The target is a bacterial DUF2958 domain-containing protein.

Target sequence: MKLLSDEQAEKLPPLYATENIATKDKIVKIKFFTPDSNWTWYAVEYDKNEKIFFGFVNGHYPEWGYFSLEELEQIKGPLGLHIERDIHFKEQPFGQIKELQ

Starting minibinder sequence: GEEELRARIRELDARIDALLDEIRRRFPGLYESAFQIFSAERAARAAQGDLAALVGGLESAEQFLAIYIRMFAAFVRIYRERGGTGTVDDALNS

All structures and binding outcomes described here are computed, not measured.

## Trial 1: L30M

Adding L30M to the binder should make no appreciable difference to binding. In helix 2, leucine only grazes target Y61, whereas methionine lies against target Y61 and E63. The added contact brings no evident benefit, and the starting design remains the parent sequence.

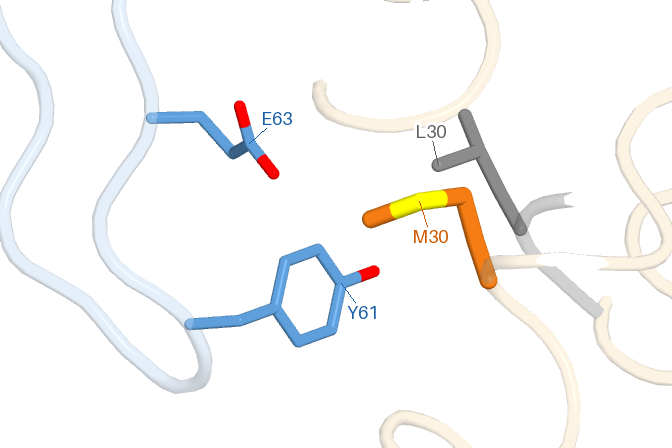
L30M beside target Y61 and E63, with the old side chain in gray, the new one in orange and target residues in blue. The close-ups each come from a single predicted structure, whose polar contacts are dashed; the text counts only contacts that most of the models share.

## Trial 2: R70P

Once R70P is in the sequence, affinity is predicted to be lower. Binder R70, in helix 3, forms a salt bridge with target E71, and the variant cannot be placed reliably on the target. Proline removes the charge and probably distorts the helix. The substitution is dropped.

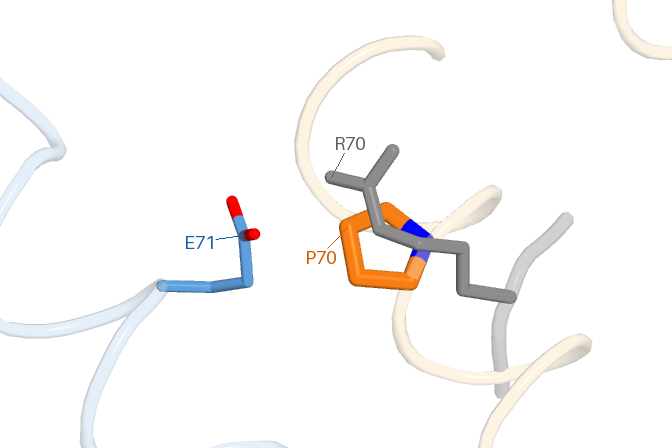
R70P with target E71.

## Trial 3: F64N+A74G

One would expect the F64N+A74G variant to bind more weakly than the parent sequence. In helix 3, binder F64 rests against target W39, W41 and I75, while binder A74 skims target Y66. The variant has no well-defined binding mode. A polar amide may suit the hydrophobic patch poorly, and glycine may loosen the helix, but these effects are not separated. Neither substitution is kept.

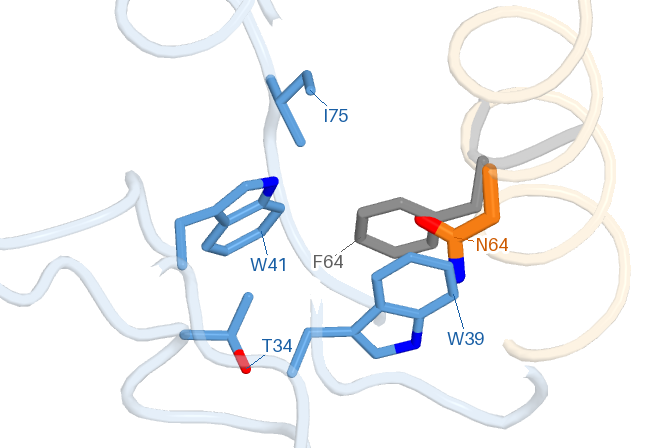
F64N, with the variant overlaid on the parent pose, near target T34, W39, W41 and I75.

## Trial 4: F75K

For binding to the target, F75K is predicted to be beneficial. The helix 3 phenylalanine lies along target strand residues W64, G65 and Y66. Lysine retains contact with the last two, adding a salt bridge to target E63 and a hydrogen bond to the W64 backbone. Its charged tip plausibly satisfies polar groups that the ring cannot. F75K enters the parent sequence.

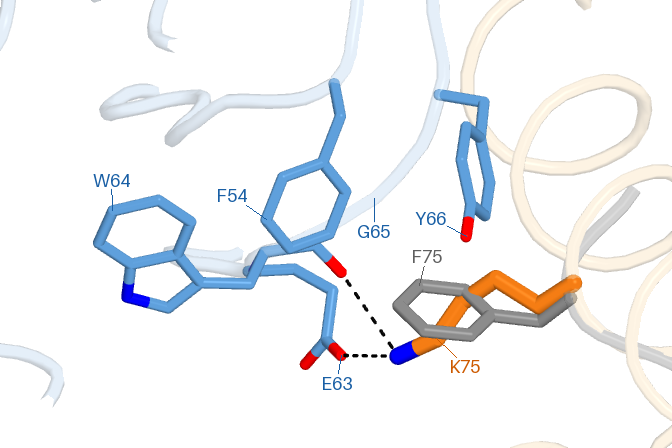
F75K with target F54, E63, W64, G65 and Y66.

## Trial 5: A74R

Adding A74R should make binding tighter. Alanine reaches only target Y66. Arginine spans target I52 and Y66, hydrogen-bonds to the Y66 backbone and pairs with target E71, suggesting that both length and charge are useful here. Elsewhere, binder A34 gains contacts with target H60 and Y61 as binder E41 releases H60. A74R is carried forward.

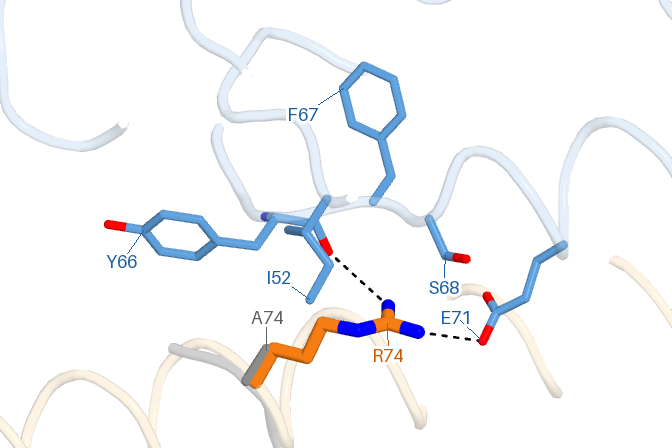
A74R with target I52, Y66, F67, S68 and E71.

## Trial 6: I67P+R70Y

With I67P+R70Y in the sequence, predicted affinity is far lower. In the parent sequence, binder I67 contacts target I75 and binder R70 pairs with target E71. No dependable complex emerges for the variant. A proline within helix 3 and the loss of positive charge are both plausible causes. The pair is discarded.

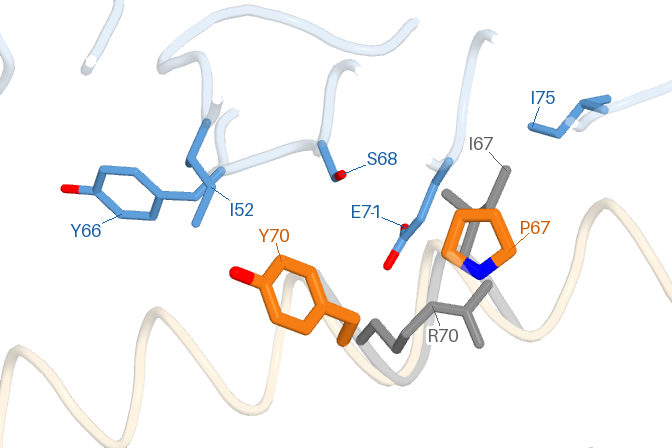
I67P+R70Y, overlaid on the parent pose, near target I52, Y66, S68, E71 and I75.

## Trial 7: G57Y+I67L

One would expect the G57Y+I67L variant to bind more tightly than the parent sequence. The contacts of these helix 3 positions do not explain why: binder residue 57 only brushes target P78, and binder residue 67 meets target I75, both before and after. Around target H60, binder E41 regains its hydrogen bond while binder A34, F38 and Y68 lose contacts. Both substitutions are kept.

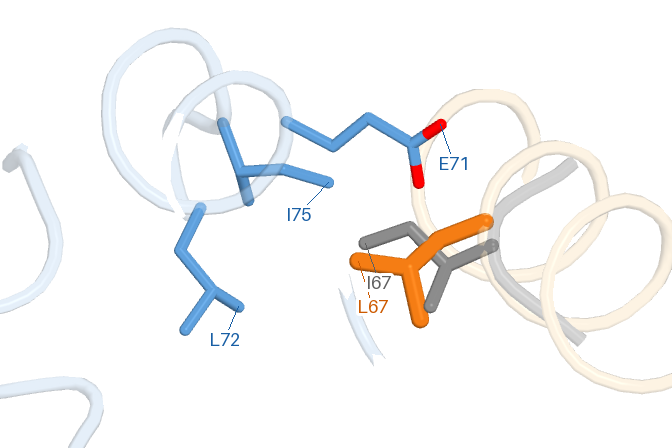
I67L with target E71, L72 and I75.

## Trial 8: F64H

F64H is computed to be harmful to binding. Phenylalanine contacts target T34, W39, W41 and I75, of which histidine retains only W39. The smaller, more polar ring apparently covers this largely hydrophobic patch less well. The parent sequence is unchanged.

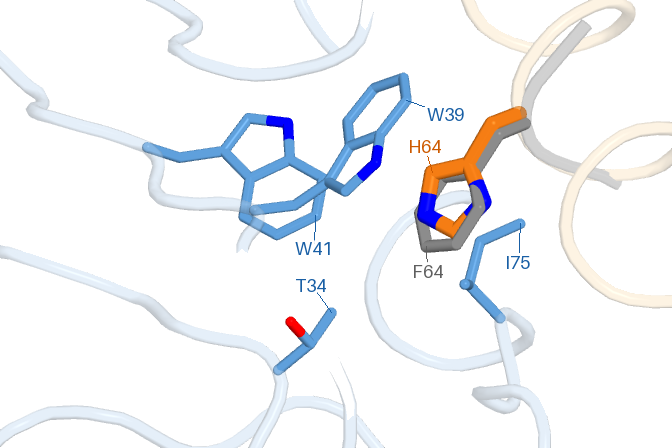
F64H with target T34, W39, W41 and I75.

## Trial 9: R82I

Adding R82I should make binding weaker. The helix 3 arginine leans on target Y16 and forms a salt bridge with target E19, both loop residues. Isoleucine makes no lasting contact, presumably because it lacks the reach and the charge. Arginine stays.

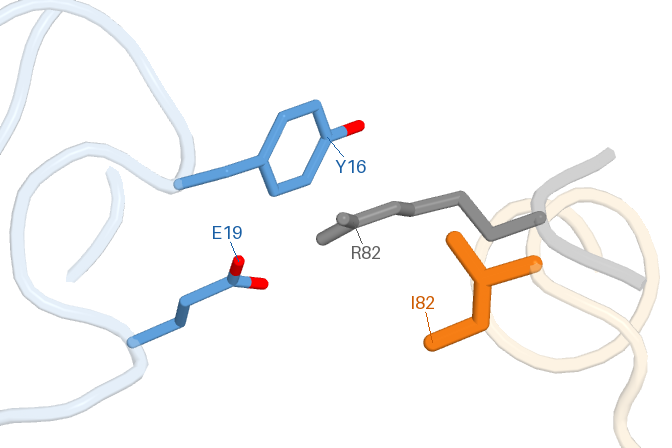
R82I with target Y16 and E19.

## Trial 10: I37S+E41P+S60H+M71Q

Once I37S+E41P+S60H+M71Q is introduced, affinity is expected to fall. In helix 2, serine at 37 hydrogen-bonds to target H60 but loses target Y61, and proline at 41 gives up the glutamate's hydrogen bond to target H60. In helix 3, histidine at 60 preserves contact with target G77 and P78. Glutamine at 71 only skims the strands where methionine packs against target V57, E63, G65 and Y66. Poorer packing and helix distortion may both contribute, but no single substitution can be blamed. None is retained.

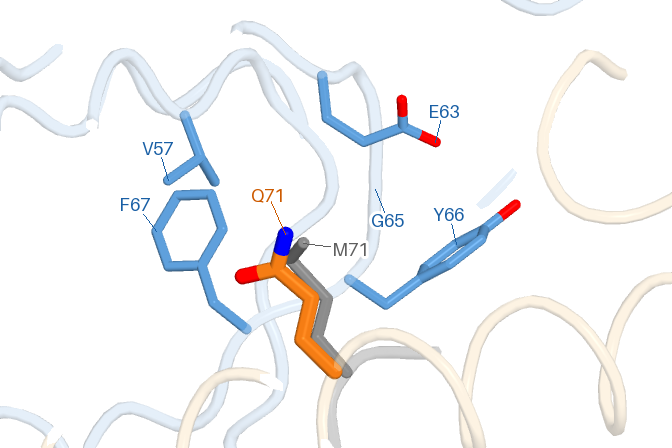
M71Q with target V57, E63, G65, Y66 and F67.

## Trial 11: R45Y+F72L

Compared with the parent sequence, the R45Y+F72L variant is expected to bind more tightly. In helix 2, tyrosine at 45 just reaches target P78, where arginine has no stable contact. In helix 3, leucine at 72 loses the phenylalanine's marginal contact with target E63. Binder S60 gains a hydrogen bond to the target K76 backbone, while binder Y68 and M71 lose contacts. These mixed changes offer no clear explanation. Both substitutions are carried forward.

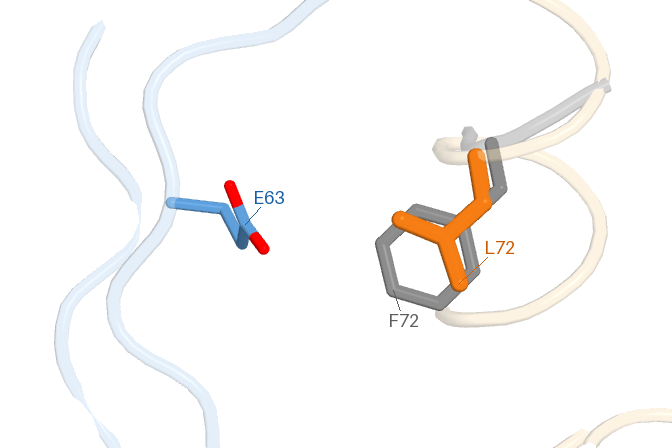
F72L with target E63.

## Trial 12: Y68I+K75Y

For binding, Y68I+K75Y is predicted to be detrimental. Binder residue 68, in helix 3, exchanges target Y61 for W39. Tyrosine at 75 covers target F54, W64, G65 and Y66 but lacks the lysine's hydrogen bond to the W64 backbone. Together with trial 4, this suggests a preference for lysine over an aromatic ring, although Y68I may also contribute. The pair is dropped.

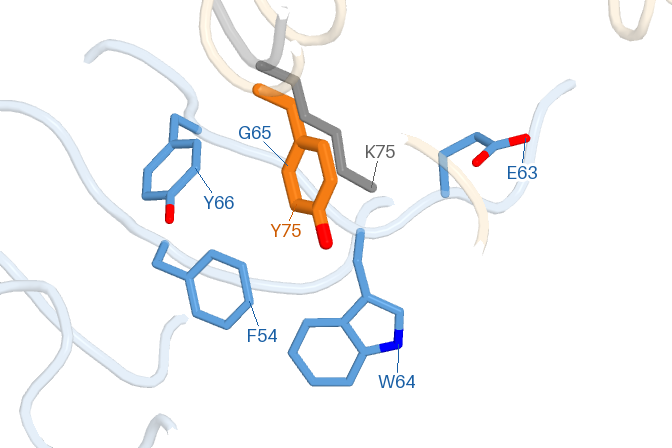
K75Y with target F54, E63, W64, G65 and Y66.

## Trial 13: Y68F

Adding Y68F should leave binding about the same. Tyrosine contacts target Y61, while phenylalanine also meets target W39 and E63. The hydroxyl appears dispensable in this background, but its removal offers no clear gain, and tyrosine is retained.

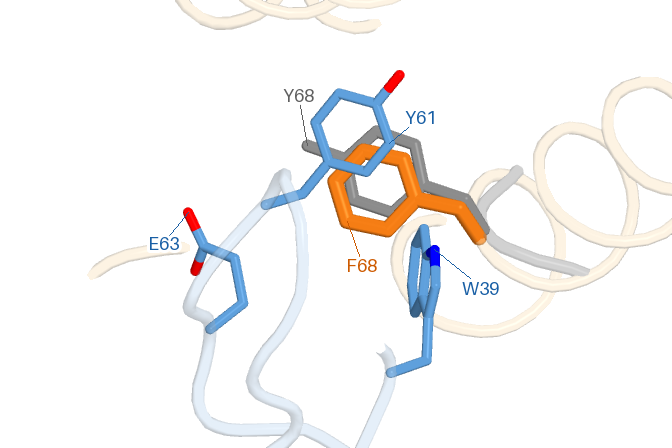
Y68F with target W39, Y61 and E63.

## Trial 14: S60L

With S60L in place, modelled affinity is lower. Serine sits against target loop residues G77 and P78 and hydrogen-bonds to the K76 backbone. Leucine instead contacts target W39, and binder F64 shifts from target T34 and W41 toward V57 and G59. Losing the loop contacts and displacing a neighbor probably outweigh the new packing. Serine stays.

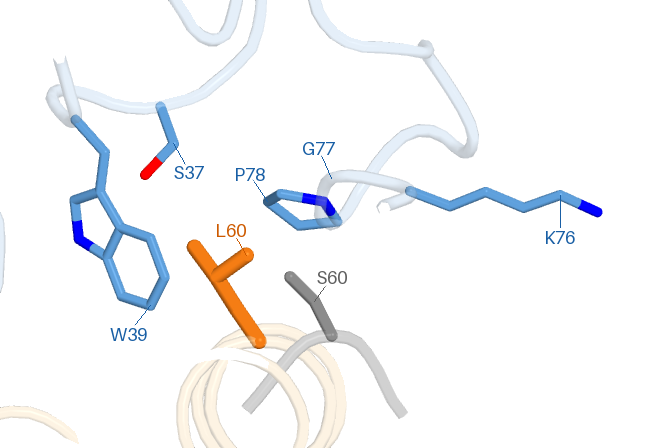
S60L with target S37, W39, K76, G77 and P78.

## Trial 15: A34V+I37V

One would expect the A34V+I37V variant to bind about as tightly as the parent sequence. Both helix 2 positions keep their partners: target Y61 for residue 34, and target H60 and Y61 for residue 37. This surface seems to tolerate modest changes in nonpolar bulk. The parent sequence stands.

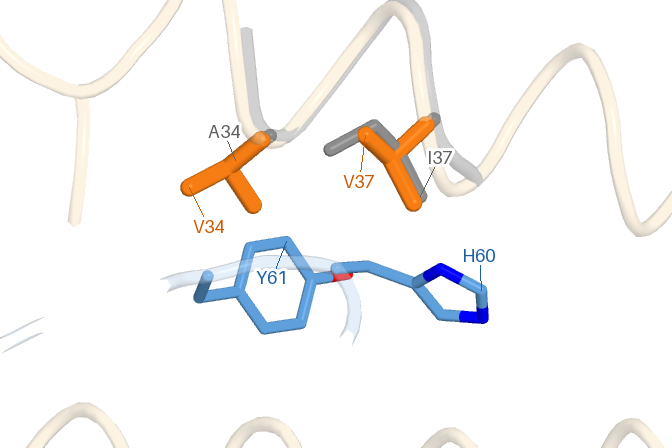
A34V+I37V with target H60 and Y61.

## Trial 16: A34V+F64L

For binding, A34V+F64L is predicted to be inconsequential. Binder residue 34 moves from target Y61 to H60. Leucine at 64 loses target T34 but, unlike histidine, preserves contact with all of W39, W41 and I75, suggesting that hydrophobicity matters more there than aromaticity. This variant does not replace the parent sequence.

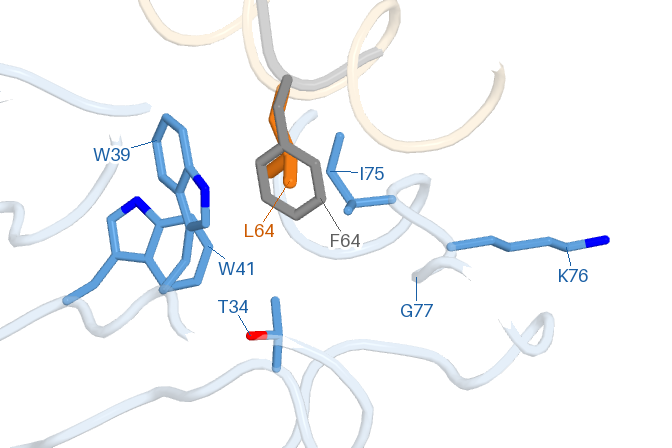
F64L with target T34, W39, W41, I75, K76 and G77.

## Trial 17: L30R+A34V+I37V+F64L

Adding L30R+A34V+I37V+F64L should make binding tighter. Leucine at 30 scarcely reaches target E63, whereas arginine forms a salt bridge with it and lies against target Y61. Both valines contact target H60 and relinquish Y61, and leucine at 64 holds target W39, W41 and I75. Elsewhere, binder E41 switches its hydrogen bond from target H60 to N38, and binder Y45 and Y57 settle onto target P78.

The new salt bridge is a plausible explanation, since L30M and the pairs in trials 15 and 16 change little. However, L30R is never tested alone, so a combined effect remains possible. All four substitutions are kept.

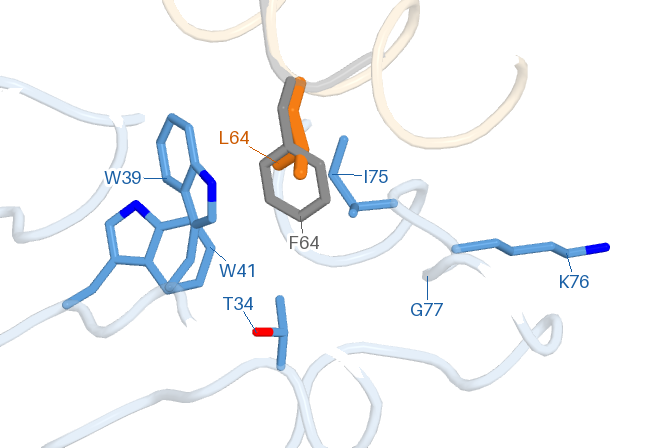
F64L near target T34, W39, W41, I75, K76 and G77.

## Final design

The trial 17 variant is the best overall and is predicted to bind far more tightly than the starting design, from which it differs by L30R+A34V+I37V+R45Y+G57Y+F64L+I67L+F72L+A74R+F75K. Its interface is modelled with confidence.

Final sequence: GEEELRARIRELDARIDALLDEIRRRFPGRYESVFQVFSAERAAYAAQGDLAALVGYLESAEQLLALYIRMLARKVRIYRERGGTGTVDDALNS

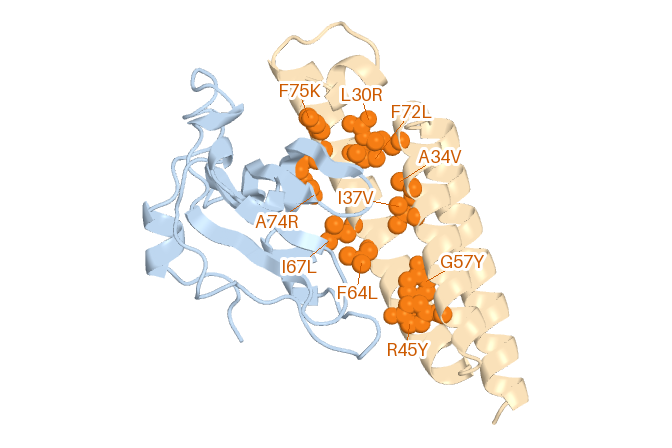
The final complex, with the target in pale blue, the binder in pale orange and side chains that differ from the start as orange spheres.

## What the predictions favor

The predictions favor a hydrophobic center, presented by helix 3 and bordered by long, positively charged side chains. Binder position 64 suits phenylalanine or leucine against target W39, W41 and I75. Alongside it, binder L67 and M71 contact target I75 and V57, respectively, and binder position 68 accepts tyrosine or phenylalanine.

At the border, arginines at binder positions 70 and 74 pair with target E71, the one at 82 with target E19, and the one at 30, whose contribution is less certain, with target E63. Lysine at binder position 75 and serine at 60 supply hydrogen bonds to the target backbone. Compact nonpolar residues at binder positions 34 and 37 fit near target H60, and tyrosines at 45 and 57 cover target P78, although their individual value is untested.

The changes to avoid are polar residues at binder position 64, leucine at 60, isoleucine in place of the arginine at 82 and, probably, aromatic rings at 75. Proline in the interface helices is also best avoided, as every variant that introduces one is predicted to bind more weakly.